# Antibody recognition of a bacterial DUF6980 domain-containing protein

Target sequence: MTKHCCDQMTYHANLTCEIHKNLFDCPDKLIIFHEEDCEYGLIIHDGGSSTIEIMFCPWCGINLGY

Starting antibody Fv: VH: QVQLVQSGAEVKKPGSSVKVSCKTSGGSFTKYPTNWVRQAPGQGPEWMGRVLALKDITNYAQKFQGRITITADKSTSTAYMELSSLTSEDTAIYYCARDIGPYQPFAFEYWGQGTLVTVSS VL: QSVLTQPPSASGTPGQRVTISCSGSSSNIGILYVNWYQHLPGTAPKLLMSSNDDRPSGVPARFSGSKSGTSASLAISGLRSEDEADYYCASVEGSTGEAVFGGGTKLTVL

In silico complex, binder last:
């Protein structure tokens, strides 16, 4: 399992869903990590694939900007 | 295989500046921050700051804020650390280091060979 | 003054188990990962453990790490003379986002 900045981010960034094939439809999926750009987003859950980029980890508080 | 190669040892006078280079080869330079860590004799290591060349973002340790400048040159895959207003307390081995992955910060898997900077009058 | 506290020295005999402690606070070790470095004089430091207990490729299985509360521990089983080195713990200070280190433990193999 890929480790992130802390246990909470590691859990949320790696979360998968057996019920929903599209992770954007999974109500438990809150964090998307974009490996190409090394960026974290909060899923808006608006029926699409919208995200809000976050700059700091909501759990440990460190800067995610890179 | 990733390698970080630093510039050679330097002897400096108090009040001057030093600029150390760190060239990355064998892997991505731009997606992984280049970190700077120093270790003075008899002391534990100190993180000084880092640069992410992909986004041109720097972070500096508060202790060095105001006298450290870290830059990156993407065309040569080289990072630079410049420390000004040197005192004898800045005598140390200066290392560049790269994180194990872009998502797990401050786990330094790759290190340069170190650059001894001696500050004496 | 190192942010993380380590004993300045440790020792053991070949084949035995030795542990090296690392003490921090709720704002660093308590919520952020602990990494360990092995440092042989005249060489660059080597990442020995990451993420509390993950062993990087090429690190022998006799090295293990753990974390409990605001403290961490590095254990070396089957101690070998080649393990004689300085060992540093490291973490991140959550209030500043900066990497922080222990002062180091000099391990002697008798």
């Amino acid at each position: 399992m890929t480790k992130h900045c802390c246990d909470q981010m590691t859990y949320h960034a790696n979360l998968t869903c057996e019920i929903h094939k599209n992770l954007f439809d999974c109500p438990d999926k809150l964090i998307i990590f974009h490996e190409e750009d090394c960026e974290y987003g909060l899923i808006i859950h608006d029926g699409g694939s919208s995200t809000i980029e976050i700059m700091f980890c909501p759990w440990c508080g460190i800067n995610l900007g890179y | 295989q990733v390698q970080l190669v630093q510039s050679g040892a330097e002897v400096k006078k108090p009040g001057s500046s030093v600029k150390v280079s760190c060239k990355t080869s064998g892997g991505s330079f731009t997606k992984y921050p280049t970190n700077w860590v120093r270790q003075a004799p008899g002391q534990g290591p100190e993180w000084m700051g880092r640069v992410l060349a992909l986004k041109d973002i720097t972070n500096y340790a508060q202790k060095f804020q105001g006298r450290i400048t870290i830059t990156a040159d993407k065309s040569t895959s080289t990072a630079y650390m410049e420390l000004s207003s040197l005192t004898s307390e800045d005598t140390a081995i200066y290392y560049c280091a790269r994180d194990i992955g872009p998502y797990q910060p401050f786990a330094f898997e790759y290190w340069g060979q170190g650059t001894l900077v001696t500050v004496s009058s | 003054q190192s942010v993380l506290t380590q004993p300045p020295s440790a020792s053991g005999t070949p084949g035995q188990r030795v542990t090296i402690s690392c003490s921090g606070s709720s704002s660093n070790i308590g919520i952020l990962y602990v990494n360990w470095y092995q440092h042989l004089p005249g060489t660059a430091p080597k990442l020995l453990m990451s993420s509390n207990d993950d062993r990087p490729s090429g690190v022998p299985a006799r090295f293990s790490g753990s974390k409990s509360g605001t403290s961490a521990s590095l254990a070396i089983s089957g101690l070998r003379s080649e393990d004689e080195a300085d060992y540093y713990c490291a973490s991140v200070e959550g209030s500043t986002g900066e990497a922080v280190f222990g002062g180091g433990t000099k391990l002697t193999v008798l």

The site lay mostly on target loops. Target Thr2 to Asp7 met CDR-H3 and the light chain, which also covered target Cys60. CDR-H1 reached target Glu36, while CDR-H2 gathered around target Tyr66 and formed a salt bridge with target Glu39.

All structures and binding effects described here were computed, not measured. Numbering is sequential along each chain. Each mutant was built from and compared with the current lead, initially the starting antibody.

## Heavy-chain Pro105Leu and light-chain Gly94Ser

Predicted binding improved with heavy-chain Pro105Leu and light-chain Gly94Ser, and this mutant became the current lead. In CDR-H3, proline had rested on target Cys5; leucine lay against target Lys3 and His4, and heavy-chain Tyr103 gained a hydrogen bond to target Glu35. The CDR-L3 serine, like glycine, only grazed the target, making leucine the likelier, though unproven, contributor.

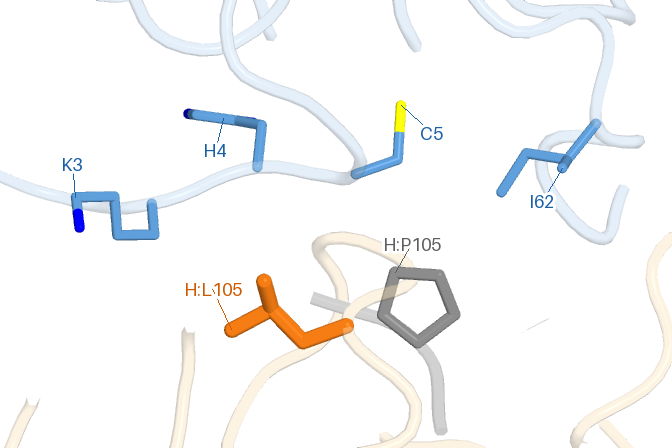
Heavy-chain Pro105Leu (old side chain gray, new orange) with target Lys3, His4 and Cys5 (blue). In every panel, a dashed line is a polar contact in that particular model; the text goes by what most predictions agree on, which may be fewer bonds.

## Heavy-chain Tyr103Phe

Heavy-chain Tyr103Phe left predicted binding essentially unchanged and was not kept. The CDR-H3 ring still met target Thr2, His4 and Phe33, suggesting that the lost hydrogen bonds to target Glu35 and Cys5 mattered little.

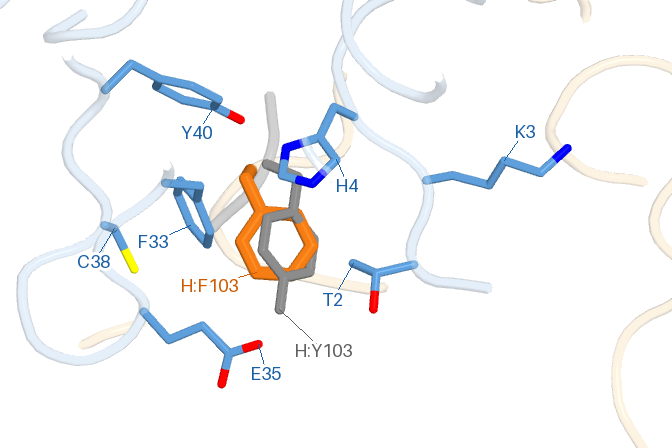
Heavy-chain Tyr103Phe with target Thr2, His4, Phe33 and Glu35.

## Heavy-chain Gln104Ser

Computed binding held about level with heavy-chain Gln104Ser, so glutamine stayed. The CDR-H3 serine preserved contact with target Leu64 and hydrogen-bonded to its backbone, while heavy-chain Tyr103 lost its bonds to target Cys5 and Glu35.

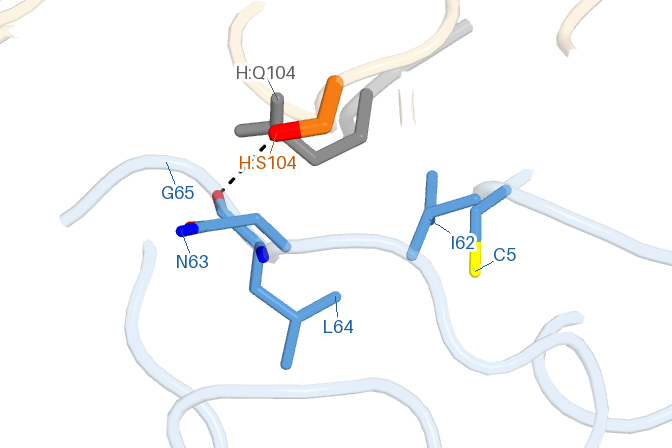
Heavy-chain Gln104Ser with target Ile62 and Leu64.

## Heavy-chain Lys31Gln and light-chain Tyr33Leu

The modelled interaction became far weaker with heavy-chain Lys31Gln and light-chain Tyr33Leu. The CDR-H1 lysine had been peripheral, whereas the CDR-L1 tyrosine had hydrogen-bonded to target Asp7 and Thr10. Losing tyrosine was the likelier cause, but the mutant could not be placed reliably on the target.

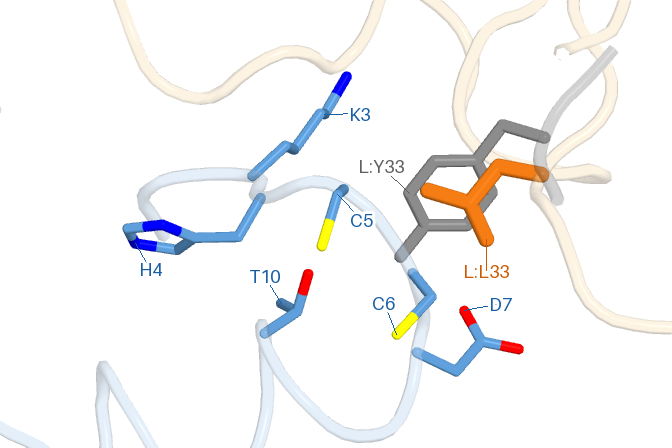
Light-chain Tyr33Leu with target Cys6, Asp7 and Thr10.

## Heavy-chain Tyr103Asp

Heavy-chain Tyr103Asp was predicted to diminish binding. Aspartate still touched target Phe33 but gave up target Thr2, His4 and the hydrogen bonds. Since phenylalanine had been tolerated, the missing ring or the new charge near target Glu35 probably caused the decline.

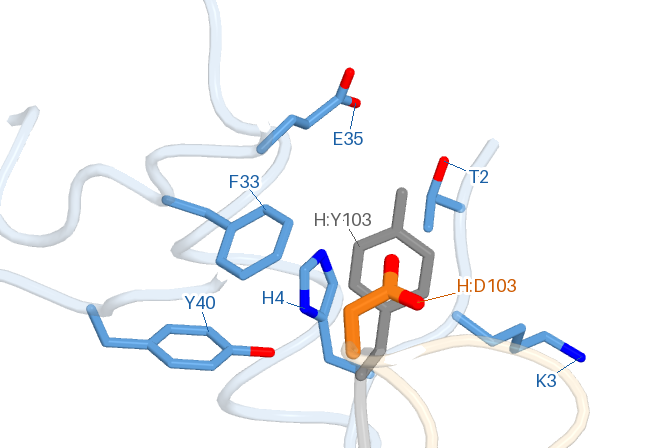
Heavy-chain Tyr103Asp with target His4, Phe33 and Glu35.

## Light-chain Asp54Tyr and Gly97Leu

Computed binding fell sharply with light-chain Asp54Tyr and Gly97Leu, and no dependable bound structure emerged. Tyrosine could not replace the CDR-L2 aspartate's salt bridge to target Lys3, and leucine may have crowded CDR-L3, where glycine had brushed target Ile62.

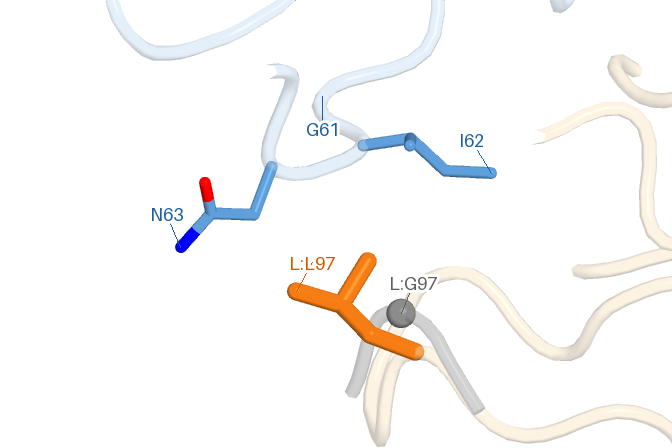
Light-chain Gly97Leu with target Gly61, Ile62 and Asn63.

## Heavy-chain Ile57Thr

Heavy-chain Ile57Thr strengthened the modelled interaction and joined the current lead. Both side chains leaned on target Tyr66, so the contacts did not explain the gain. A smaller, more polar residue may have suited this CDR-H2 position.

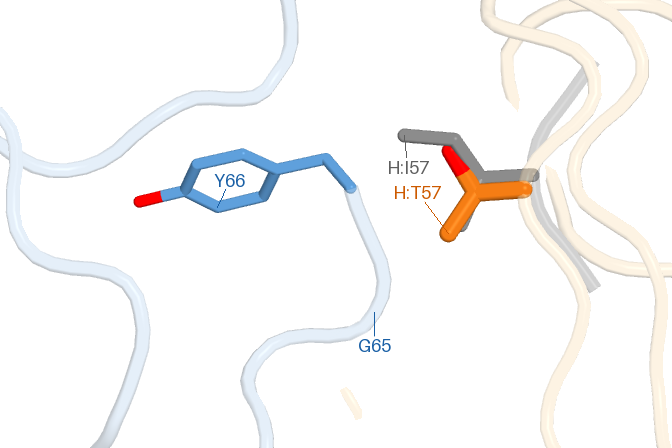
Heavy-chain Ile57Thr with target Gly65 and Tyr66.

## Heavy-chain Phe106Leu and light-chain Leu32Gly

Together, heavy-chain Phe106Leu and light-chain Leu32Gly greatly reduced predicted binding. The CDR-H3 leucine gained packing against target Ile62, but glycine removed a CDR-L1 side chain covering target Cys60, and heavy-chain Gln104 left target Leu64. Those losses apparently outweighed the gain.

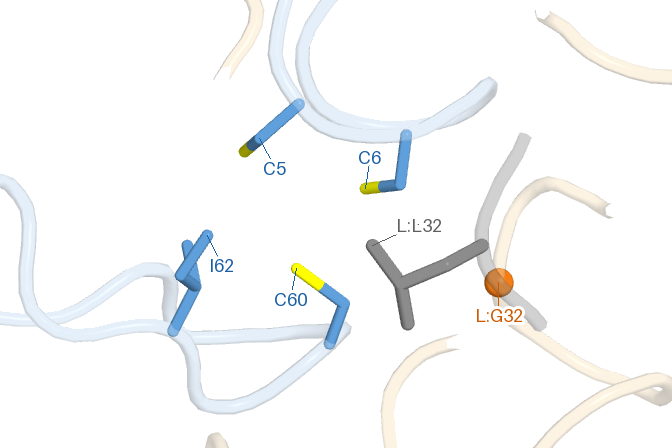
Light-chain Leu32Gly with target Cys6 and Cys60.

## Light-chain Leu32His and Gly97Gln

Computed binding went down with light-chain Leu32His and Gly97Gln. Histidine maintained contact with target Cys60, and glutamine added hydrogen bonds to the backbone of target Gly61 and Asn63. These may have been offset by heavy-chain Gln104 releasing target Leu64, or by histidine's polarity.

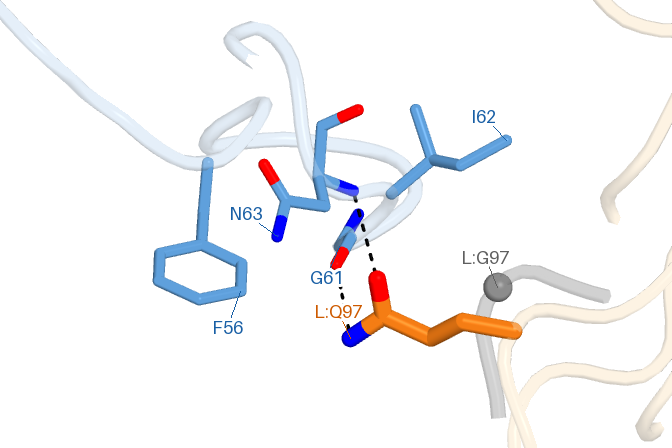
Light-chain Gly97Gln with target Gly61, Ile62 and Asn63.

## Heavy-chain Leu52Ile and light-chain Tyr33Leu

Heavy-chain Leu52Ile with light-chain Tyr33Leu was predicted to diminish binding severely. The CDR-H2 residue shifted from target Tyr66 to Gly65. The light-chain leucine retained only target Cys5, losing hydrogen bonds to target Cys6, Asp7 and Thr10. This again implicated light-chain Tyr33 without isolating it.

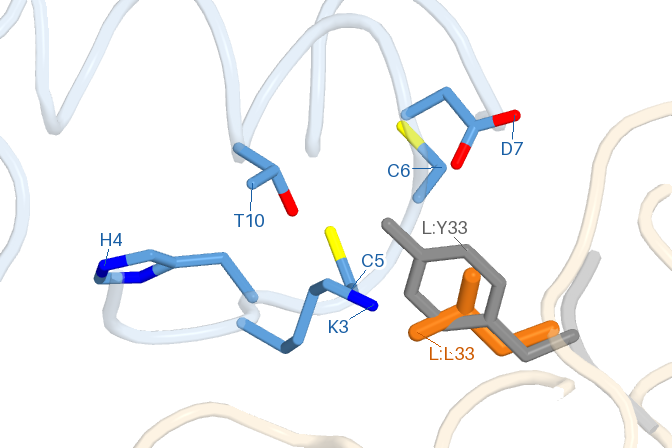
Light-chain Tyr33Leu with target Cys5, Asp7 and Thr10.

## Heavy-chain Leu105Pro and light-chain Gly97Gln

With heavy-chain Leu105Pro and light-chain Gly97Gln, the modelled interaction got much weaker. Proline abandoned target Lys3 and His4 for Cys5. The new glutamine again bonded to the target backbone while heavy-chain Gln104 lost target Leu64. The result fitted a useful role for leucine, although either mutation could have contributed.

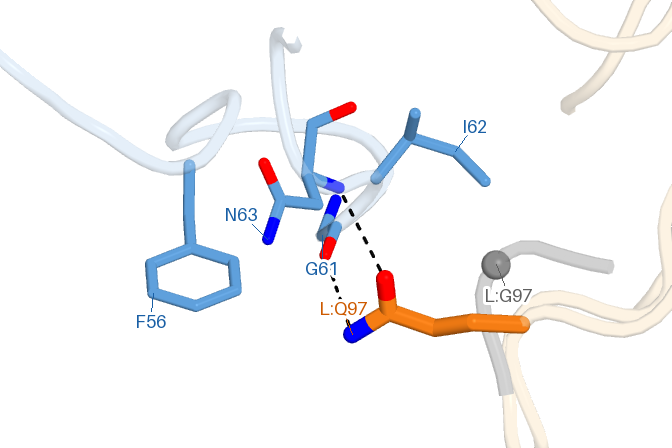
Light-chain Gly97Gln with target Phe56, Gly61, Ile62 and Asn63.

## Heavy-chain Lys31Thr

Predicted binding scarcely moved with heavy-chain Lys31Thr, and lysine was retained. Threonine lost the hydrogen bond to the backbone of target Glu36 but still met target Cys38. A new contact between heavy-chain Pro102 and target Phe33 may have compensated.

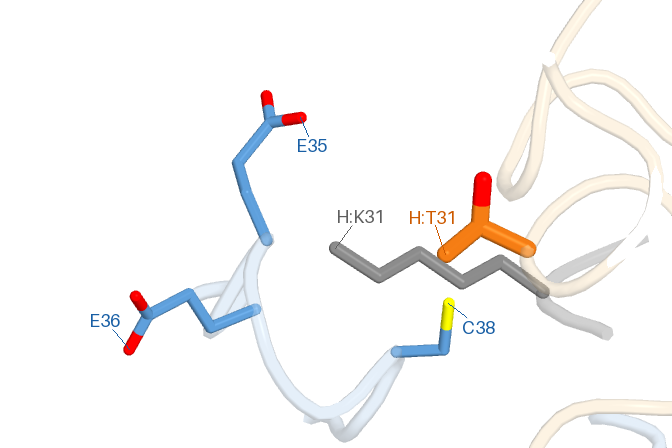
Heavy-chain Lys31Thr with target Glu36 and Cys38.

## Heavy-chain Gln104Leu and light-chain Ile31Gln

Heavy-chain Gln104Leu and light-chain Ile31Gln reduced predicted binding. Lacking glutamine's amide, the new leucine left target Leu64 for Lys3, while heavy-chain Leu105 moved from target Lys3 and His4 to Leu64. In CDR-L1, glutamine only skimmed target Cys60, where isoleucine had fitted closely.

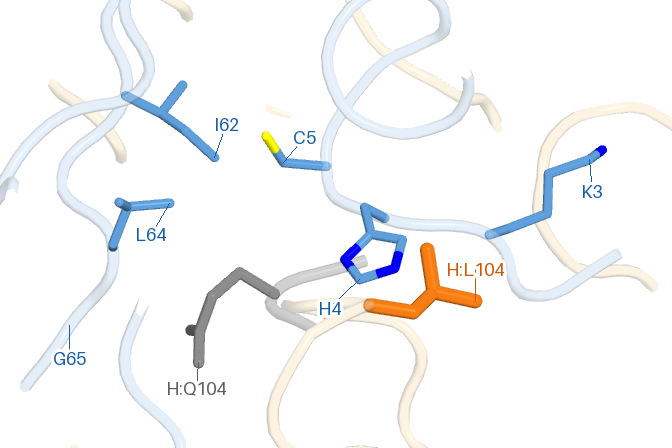
Heavy-chain Gln104Leu with target Lys3, His4 and Leu64.

## Heavy-chain Arg50Asn and Thr57Val

The modelled interaction weakened with heavy-chain Arg50Asn and Thr57Val in CDR-H2. Asparagine replaced a marginal contact with a hydrogen bond to target Tyr66, which valine still touched. Elsewhere, hydrogen bonds to target Glu35 and Leu64 disappeared. Losing threonine's hydroxyl may also have mattered.

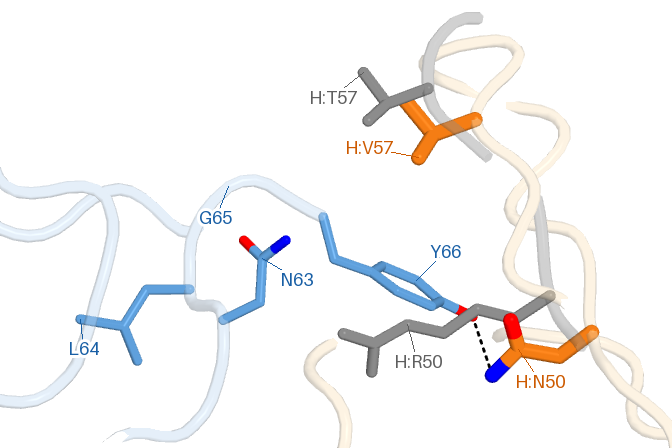
Heavy-chain Arg50Asn and Thr57Val with target Gly65 and Tyr66.

## Heavy-chain Tyr103Asn and Leu105Trp

Computed binding dropped with heavy-chain Tyr103Asn and Leu105Trp. Asparagine kept target His4 and Phe33 but lost target Thr2 and tyrosine's hydrogen bonds. Tryptophan settled on target Cys5, Ile62 and Leu64 instead of Lys3 and His4, so both mutations drew contacts away from the start of the target chain.

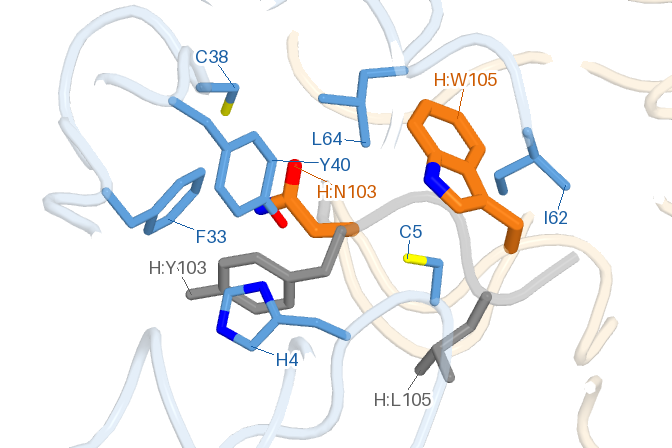
Heavy-chain Tyr103Asn and Leu105Trp with target His4, Phe33, Ile62 and Leu64.

## Heavy-chain Thr57Leu and light-chain Ser94Trp

Predicted binding was greatly reduced by heavy-chain Thr57Leu and light-chain Ser94Trp. Leucine stayed on target Tyr66. Unlike the peripheral serine, tryptophan pressed against target Gly61 and bonded to the backbone of target Cys60, but heavy-chain Gln104 lost target Leu64. The added bulk may have disturbed the fit.

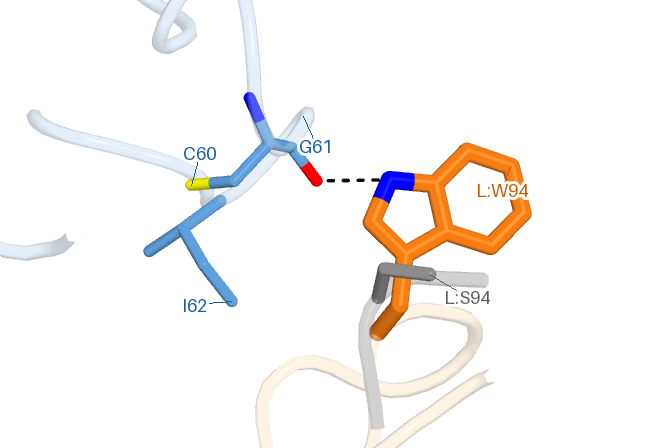
Light-chain Ser94Trp with target Cys60, Gly61 and Ile62.

## Light-chain Ile31Arg and Ser51Glu

Light-chain Ile31Arg and Ser51Glu sent computed binding steeply down. Arginine surrendered isoleucine's close contact with target Cys60. The CDR-L2 glutamate touched target Lys3, as serine had, without forming a salt bridge. Both new charges may therefore have gone poorly compensated.

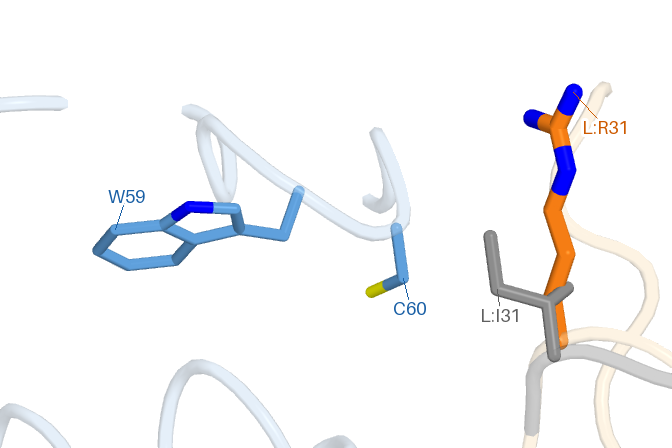
Light-chain Ile31Arg with target Trp59 and Cys60.

## Heavy-chain Gln104Thr and light-chain Leu32Asn

Heavy-chain Gln104Thr and light-chain Leu32Asn made the modelled interaction far weaker. Threonine lost target Leu64 and found no lasting partner, while asparagine hardly reached target Cys60. Either loss of packing could have been responsible.

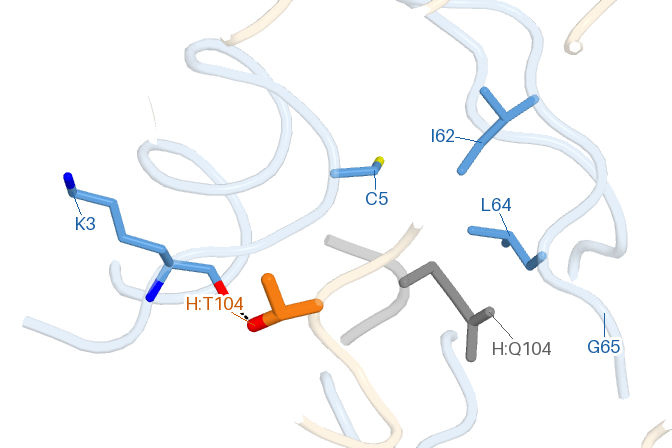
Heavy-chain Gln104Thr with target Ile62 and Leu64.

## The final antibody

The best design carried heavy-chain Ile57Thr and Pro105Leu with light-chain Gly94Ser. Its predicted binding was far better than that of the starting antibody, although confidence in the modelled interface was moderate.

Final sequence: VH: QVQLVQSGAEVKKPGSSVKVSCKTSGGSFTKYPTNWVRQAPGQGPEWMGRVLALKDTTNYAQKFQGRITITADKSTSTAYMELSSLTSEDTAIYYCARDIGPYQLFAFEYWGQGTLVTVSS VL: QSVLTQPPSASGTPGQRVTISCSGSSSNIGILYVNWYQHLPGTAPKLLMSSNDDRPSGVPARFSGSKSGTSASLAISGLRSEDEADYYCASVESSTGEAVFGGGTKLTVL

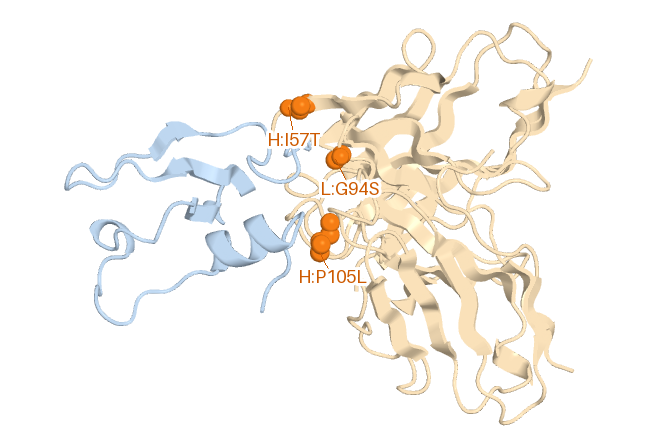
The final complex, with the target pale blue, the antibody pale orange and the changed side chains as orange spheres.

## What the predictions favored

In CDR-H3, the predictions favored an aromatic ring at heavy-chain 103 against target Thr2, His4 and Phe33; its hydroxyl was dispensable. Glutamine or serine at heavy-chain 104 served against target Leu64, and leucine appeared to suit heavy-chain 105 beside target Lys3 and His4. Near target Tyr66, threonine was preferred to isoleucine at heavy-chain 57, while heavy-chain 31 accepted lysine or threonine beside target Cys38.

The light-chain preferences came from paired mutations and were less certain. They pointed to light-chain Tyr33 for packing and hydrogen bonds around target Asp7, light-chain Asp54 opposite target Lys3, and the aliphatic light-chain Ile31 and Leu32 over target Cys60.

The predictions argued against removing these aromatic rings, placing glycine or polar residues at light-chain 31 or 32, and adding large side chains at light-chain 94 or 97. New hydrogen bonds did not improve computed binding when established contacts were lost alongside them.